# Fitting a helical minibinder to a DUF2442 domain

An exposed protein surface poses a chemical dilemma. Its greasy side chains reward a partner that shields them from water, but the charged groups and backbone atoms among them are costly to bury unless they gain new polar partners. Here the surface belongs to a bacterial DUF2442 domain-containing protein, and the partner is a 78-residue helical minibinder.

Target sequence: MSTLTKKPETVFATDVWFADSKLYVRLTEGREIGVPIDWYPRLRDASEEDLNNWRFIGLGQGIHWESLDEDLLVAGFLSA

Starting binder: QLKVDKDERRFLRRIIDELERLFKEAGFSKKTAKRIINELNYRLDNDVKTMEDFQELADIIIRMLFFLEELLKEKLAQ

Computed backbone of the complex, before any changes:
């Protein structure tokens, strides 16, 4: 298998929050990336209690909402 | 030191399932895509016992995702 043209930097989420109809993620390299919550119908339609009931997967490689059965890959925010 | 729980295994399994579609969209045969997916699932089921194991397999999977997304971007740009 040939080497990839660009090796992605390993980044993890250190914080997650919601504001102004957006989902925000802070990364280990310091960036804060916000995306419209409308991109994720289960998050968009969730109660505030369920929306805030999240935890990290893989020490920040993913974000898991137990009550919503929703998982997001943190590296995916870099390709958006 | 940290244990890998069922939610973390399910997280990776869902991403592995997405990889199969991406391999096929990028032009790999069904047989090649399935072989790769079966190998990844085998490793998840048998080789992941610690968080370090989890992060190593996740890194491999993420690199595959980035590789496939780059191929698909180039294909669409033509």
């Amino acid at each position: 298998m040939s080497t990839l043209t660009k090796k992605p930097e390993t980044v993890f989420a250190t914080d997650v929050w919601f504001a102004d109809s957006k989902l925000y993620v802070r990364l280990t390299e310091g960036r804060e990336i916000g995306v419209p919550i409308d991109w994720y119908p289960r998050l968009r339609d969730a109660s505030e209690e369920d929306l805030n009931n999240w935890r990290f997967i893989g020490l920040g490689q993913g974000i898991h909402w137990e009550s919503l059965d929703e998982d997001l890959l943190v590296a995916g925010f870099l390709s958006a | 030191q940290l244990k890998v729980d069922k939610d973390e295994r399910r997280f990776l399994r869902r991403i592995i399932d997405e990889l199969e579609r991406l391999f096929k969209e990028a032009g790999f045969s069904k047989k090649t895509a399935k072989r790769i997916i079966n190998e990844l699932n085998y490793r998840l089921d048998n080789d992941v016992k610690t968080m370090e194991d989890f992060q190593e397999l996740a890194d491999i999977i993420i690199r595959m995702l980035f590789f496939l997304e780059e191929l698909l971007k180039e294909k669409l740009a033509q």

Nothing here has been tested at the bench: all structures and effects on binding are computed. Each mutant is built on and compared with the baseline, the best design so far. Target residues are always marked as such, and all others belong to the binder.

## Helix 1 and the target's strands

Problem: Glu8, in helix 1, lies against target Ile57 and hydrogen-bonds to the backbone of target Gly58. Leu71, in helix 3, has no steady contact. What does E8D + L71V do?

Solution: The modelled interface deteriorates, and no reliable pose emerges. Aspartate keeps the charge but is one methylene shorter, so it may fall short of the backbone. The effect of L71V cannot be separated out.

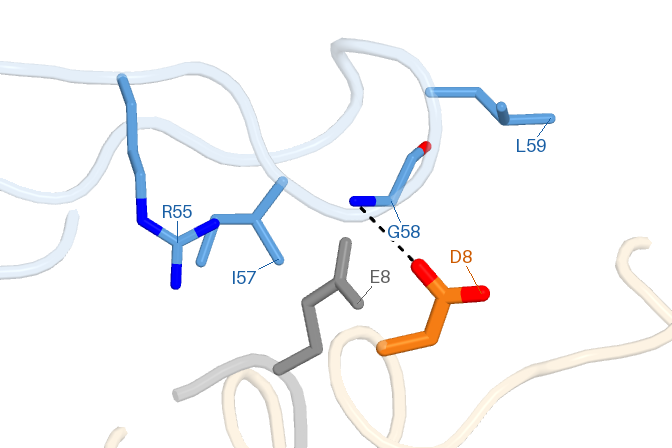
E8D beside target Arg55, Ile57, Gly58 and Leu59, with the old side chain gray, the new one orange and target residues blue. These views use one predicted model apiece and draw its polar contacts as dashes; a bond that most other predictions lack is treated as absent in the text.

Problem: How does K3P + E8D fare, pairing the same shortening with a proline at Lys3, a loop residue without a steady contact?

Solution: It is predicted to impair binding, again leaving the pose uncertain. E8D is common to both mutants, which suggests that reach matters there, although neither tests it alone.

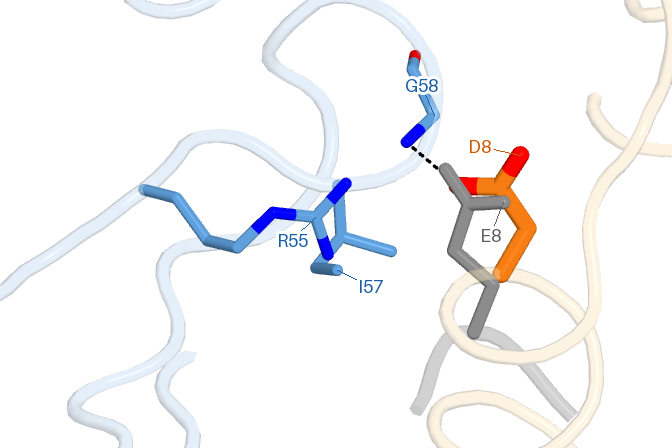
E8D with target Arg55, Ile57 and Gly58.

## Helix 3 and the target's loops

Problem: In helix 3, Arg63 rests against target Lys7, a like charge, and Phe67 against target Leu4. What follows from R63Y + F67L?

Solution: The modelled interface improves, and this becomes the baseline. Tyr63 packs against target Lys7 and Pro8, while Leu67 finds no steady partner. Asp59 gains a hydrogen bond to target Gln61, and Phe66 leaves target Ala75. Exchanging repulsion for aromatic packing is a plausible explanation, though the two substitutions come together.

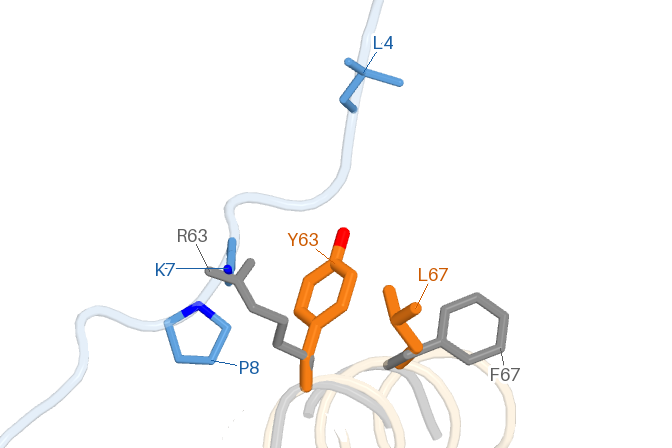
R63Y + F67L near target Leu4, Lys7 and Pro8.

Problem: Ile62 touches target Leu73 and Ala75, while Leu67 has no lasting contact. What happens with I62T + L67F?

Solution: Predicted binding weakens, with no dependable pose, so the baseline stays. Threonine offers less hydrocarbon than isoleucine, which may leave target Leu73 poorly covered in this background.

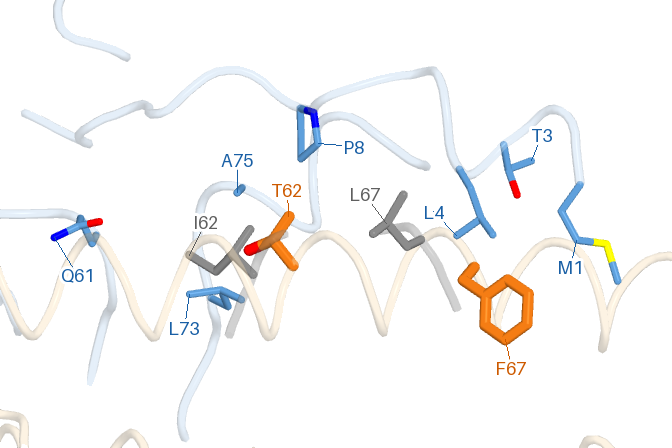
I62T + L67F among target Met1, Leu4, Pro8, Leu73 and Ala75.

Problem: Gln55 contacts target Phe12 and Gln61 and hydrogen-bonds to the backbone of target Gly58. Glu70 leans on target Thr5. What about Q55T + E70D?

Solution: This pair is predicted to improve binding and is carried forward. Thr55 packs against target Phe12, Gly58 and Gln61, with a backbone hydrogen bond to the last, and Asp70 has no steady contact. Phe66 regains target Ala75, while Glu8 loses its backbone hydrogen bond and Phe11 loses target Leu72. Compact threonine may let the helix sit more snugly.

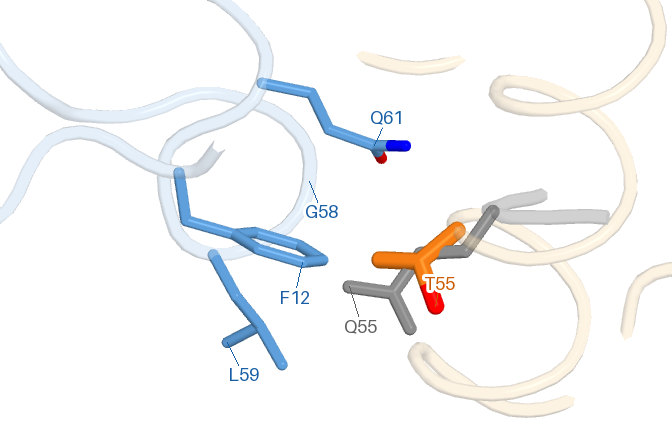
Q55T beside target Phe12, Gly58, Leu59 and Gln61.

Problem: Thr55 now sits against target Phe12, Gly58 and Gln61, and Glu39, in helix 2, has no steady contact. What does E39A + T55Q do?

Solution: The modelled interface deteriorates. Gln55 recovers its bond to target Gly58 but no longer packs on target Phe12, and Asp59 loses target Thr10, despite gains at Ile15, Ile62 and Tyr63. Since Ala39 also stays off the target, the result points tentatively to a preference for threonine at 55.

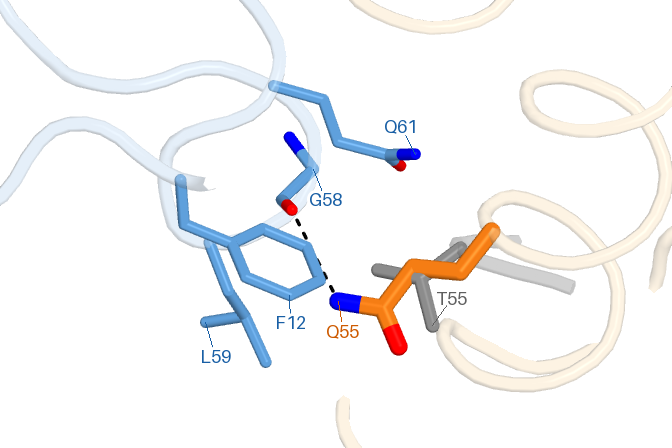
T55Q beside target Phe12, Gly58, Leu59 and Gln61.

Problem: Phe54 covers target Ile57 and Gly58, next to Thr55 and its contacts with target Phe12, Gly58 and Gln61. Leu67 remains unengaged. How does F54I + T55A + L67Y fare?

Solution: Predicted binding falls sharply, and no reliable pose remains. Glycine exposes backbone that a flat ring can cover, so losing Phe54 may be costly, but any of the three substitutions could contribute.

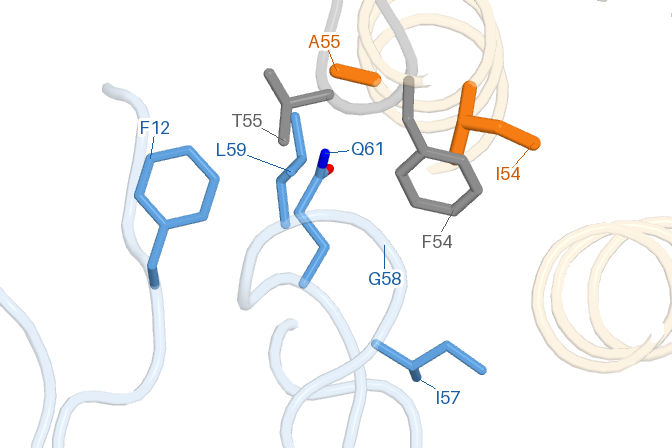
F54I + T55A against target Phe12, Ile57, Gly58 and Gln61.

Problem: Arg10, in helix 1, only grazes target His64 and Asp69. What if it changes along with the Phe54 ring over target Ile57 and Gly58, in R10Y + F54L?

Solution: The modelled interface deteriorates badly, with no trustworthy pose. Both aliphatic replacements for Phe54 accompany large losses, suggesting that shape matters as well as greasiness, though neither is isolated.

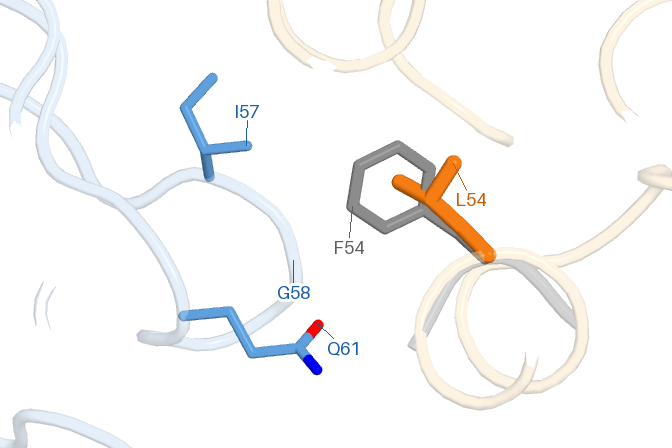
F54L laid onto the baseline pose, with target Ile57, Gly58 and Gln61.

Problem: Asp59 both hydrogen-bonds to and packs against target Thr10. What does D59L do alone?

Solution: It is predicted to impair binding, and the pose becomes uncertain. Leucine's side chain cannot hydrogen-bond, and this baseline apparently has nothing to compensate.

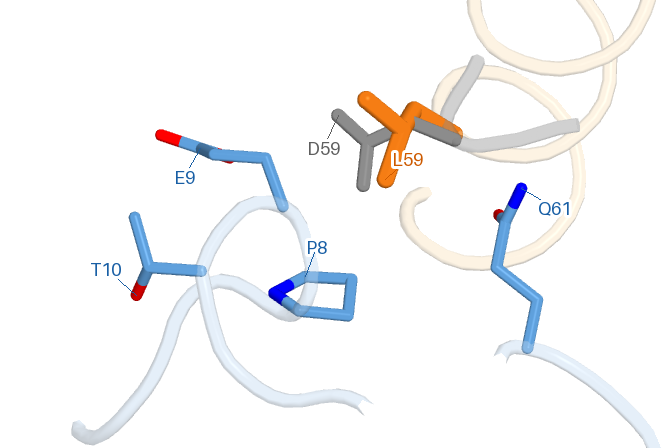
D59L near target Pro8, Glu9, Thr10 and Gln61.

Problem: Arg10 brushes target His64 and Asp69, Met51 lies on target Gly58 and Leu59, and Thr55 meets target Phe12, Gly58 and Gln61. What comes of R10K + M51I + T55W?

Solution: A large loss of predicted binding follows, without a dependable pose. Tryptophan may be too bulky where threonine fits closely, and branched isoleucine may not follow methionine's path.

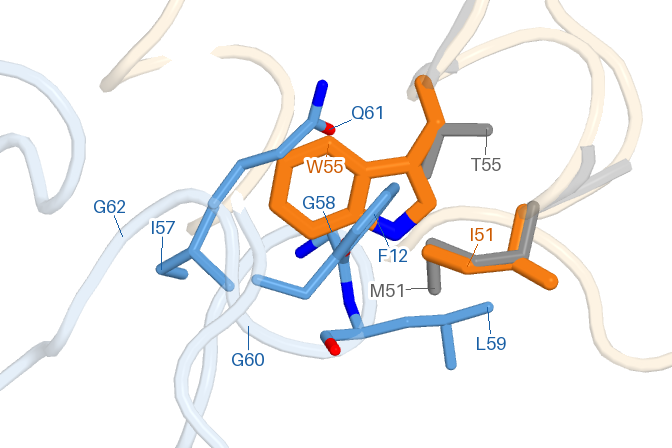
M51I + T55W laid onto the baseline pose, with target Phe12, Gly58, Leu59 and Gln61.

## Contacts across both helices

Problem: Glu8 now forms a salt bridge with target Arg55 and touches target Ile57. Tyr63 packs on target Lys7 and Pro8, and Leu65 skims target Leu73. How does E8D + Y63I + L65S fare?

Solution: The modelled interface deteriorates severely, and no pose is convincing. Shortening the acid, removing a ring and making a greasy position polar could each do harm.

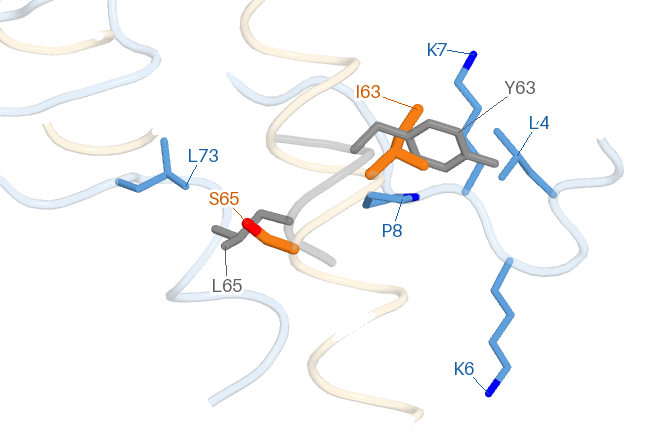
Y63I + L65S near target Leu4, Lys7, Pro8 and Leu73.

Problem: Glu8 pairs with target Arg55, while Ala58, in helix 3, hardly reaches target Gln61. What does E8K + A58N do?

Solution: It is predicted to impair binding greatly, leaving no reliable pose. Lysine would put a positive charge beside the target's arginine, and asparagine supports a helix less well than alanine.

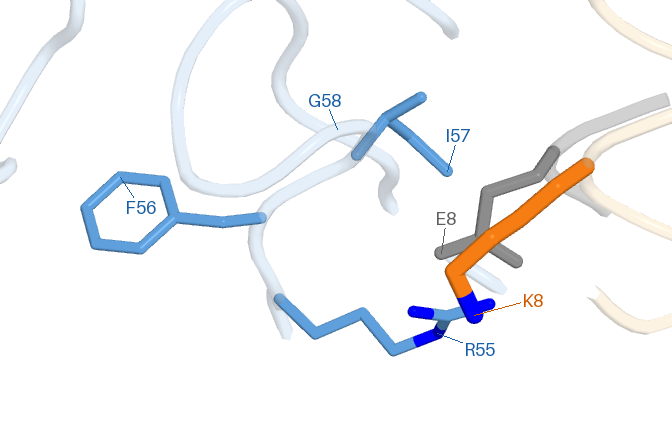
E8K laid onto the baseline pose, with target Arg55, Ile57 and Gly58.

Problem: Asp5, in the binder's opening loop, forms a salt bridge with target Arg55, and Phe66 packs against target Pro8 and Ala75. What about D5T + F66V?

Solution: Here the modelled interface deteriorates. Thr5 merely grazes target Arg55, and Val66 has no steady contact. Glu8 and Thr55 gain hydrogen bonds, but Thr55 gives up other contacts. The missing salt bridge and ring are both plausible causes.

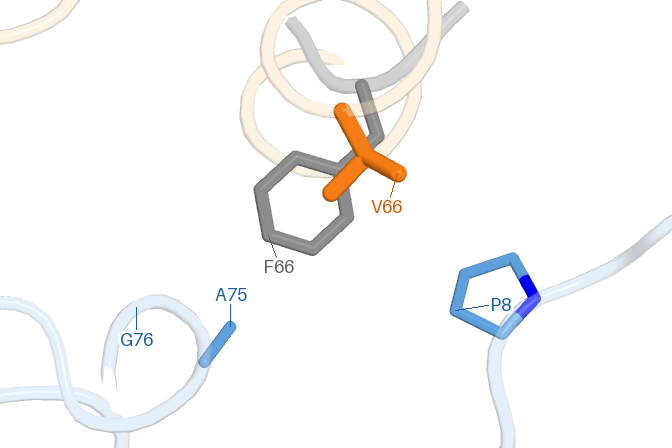
F66V near target Pro8, Ala75 and Gly76.

Problem: In helix 1, Phe11 sits among target Ile57, Gly62, Asp71 and Leu73, and Arg14 forms salt bridges with target Asp69 and Asp71. Asp5 pairs with target Arg55. What follows from D5S + F11L + R14Q?

Solution: Predicted binding drops steeply, with no dependable pose. The mutant removes charge pairs and shrinks a central side chain at once, so their shares of the loss are unknown.

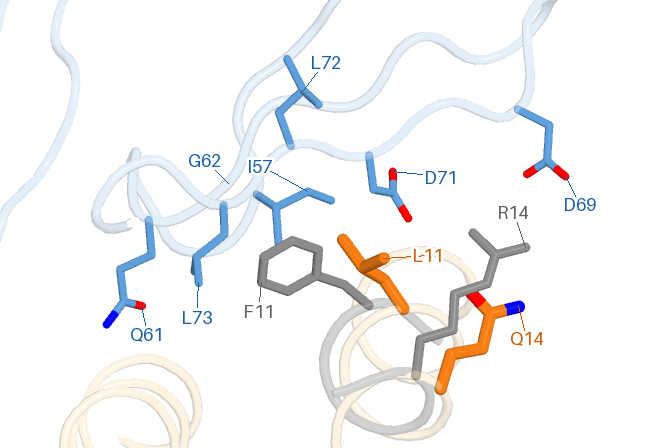
F11L + R14Q laid onto the baseline pose, with target Ile57, Gly62, Asp69, Asp71 and Leu73.

Problem: Ile15, in helix 1, only brushes target Leu73, which Ile62 packs against. Leu71 has no steady contact. How does I15L + I62T + L71V fare?

Solution: The modelled interface improves, giving a new baseline. Leu15 packs on target Leu73, Thr62 touches it only lightly, and Val71 stays unengaged. Phe11 regains target Leu72 and Phe54 reaches target Gln61. Glu8 trades its salt bridge for the bond to target Gly58, and Thr55 loses some packing. Leu15 may take over covering target Leu73, which would explain why I62T is tolerated now.

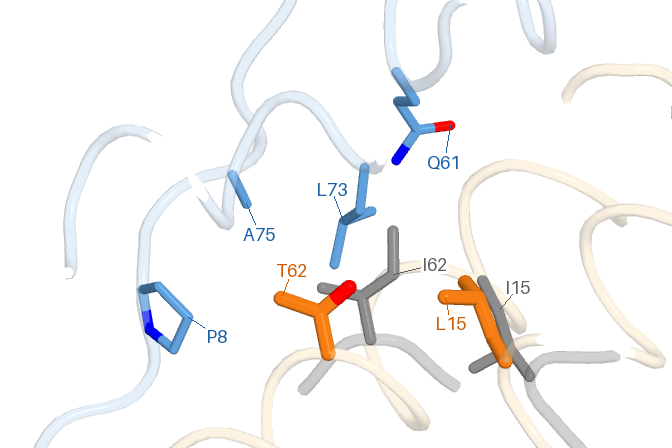
I15L + I62T around target Pro8, Gln61, Leu73 and Ala75.

Problem: Asp59 now hydrogen-bonds to target Thr10 and Gln61, and Leu67 still lacks a partner. What does D59L + L67F do?

Solution: It is predicted to improve binding and is kept. Leu59 packs on target Pro8 and Glu9, and Phe67 on target Met1. Thr55 reaches target Thr10 and Thr62 reaches target Pro8, while Asp5 loses its salt bridge. Both substitutions appeared earlier in weaker mutants, so their value seems to depend on context, perhaps on how the target's N-terminal loop settles along helix 3.

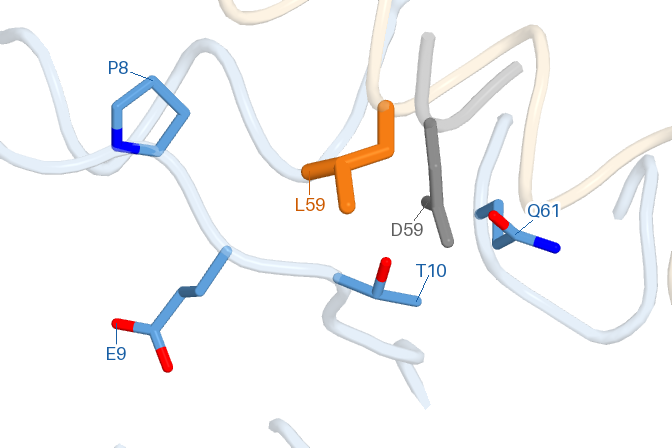
D59L near target Pro8, Glu9, Thr10 and Gln61.

Problem: Phe11 is surrounded by target Ile57, Gly62, Asp71, Leu72 and Leu73. What does F11H do?

Solution: The modelled interface deteriorates drastically, and no reliable pose remains. This lone substitution isolates position 11. Histidine keeps a ring, but a smaller, polar one that probably suits this largely greasy patch poorly.

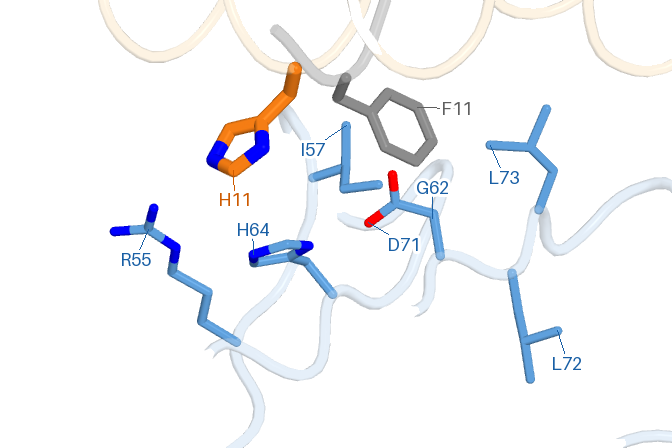
F11H among target Ile57, Gly62, Asp71, Leu72 and Leu73.

Problem: Leu2, in the opening loop, has no steady contact in this baseline. What happens with L2I?

Solution: Predicted binding improves, and the substitution stays. Ile2 packs on target Leu59, and distant Asp70 gains a hydrogen bond to target Thr5. Branching closer to the backbone may help position the loop, but the contacts do not explain the distant gain.

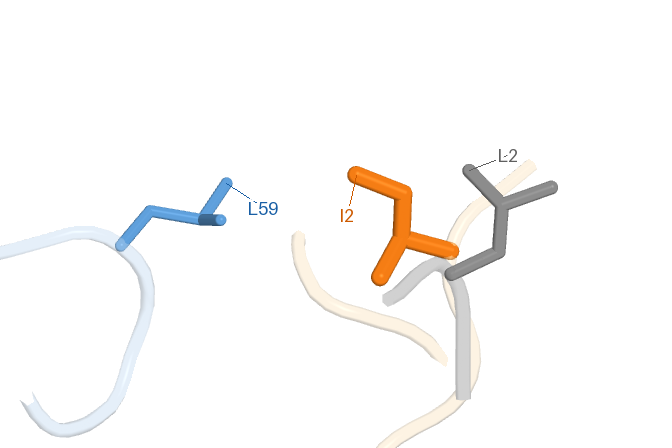
L2I beside target Leu59.

## The whole interface

That last mutant is the best overall, with a confidently modelled interface and far better predicted binding than the start. It carries L2I + I15L + Q55T + D59L + I62T + R63Y + E70D + L71V, with position 67 back at phenylalanine.

Final binder: QIKVDKDERRFLRRLIDELERLFKEAGFSKKTAKRIINELNYRLDNDVKTMEDFTELALIITYMLFFLEDVLKEKLAQ

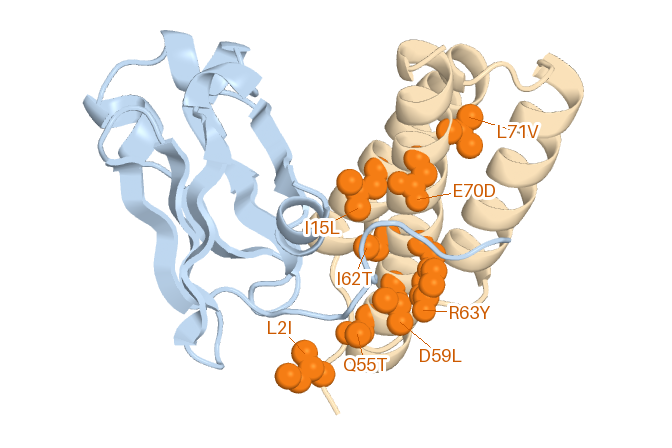
The final complex, with the target pale blue, the binder pale orange and side chains that differ from the start as orange spheres.

The predictions favor an aromatic center: Phe11 on the target's strands around Ile57 and Leu73, the best-isolated preference, and Phe54 over target Gly58. Greasy side chains flank it, with Leu15 on target Leu73, and Ile2 and Met51 on target Leu59. At the rim, the favored designs keep a long acid at 8 for the backbone of target Gly58, an acid such as Asp7 near target Arg55, and Arg14 against target Asp69 and Asp71.

Along helix 3, the predictions favor compact threonine at 55, beside target Gln61, and rings at 63 and 66 against the target's N-terminal loop. Thr62, Leu59 and Phe67 appear to depend on the surrounding sequence. They argue against histidine at 11 and, less firmly because the substitutions come in groups, against losing the ring at 54 or 66, shortening or reversing the charge at 8, and placing great bulk at 55.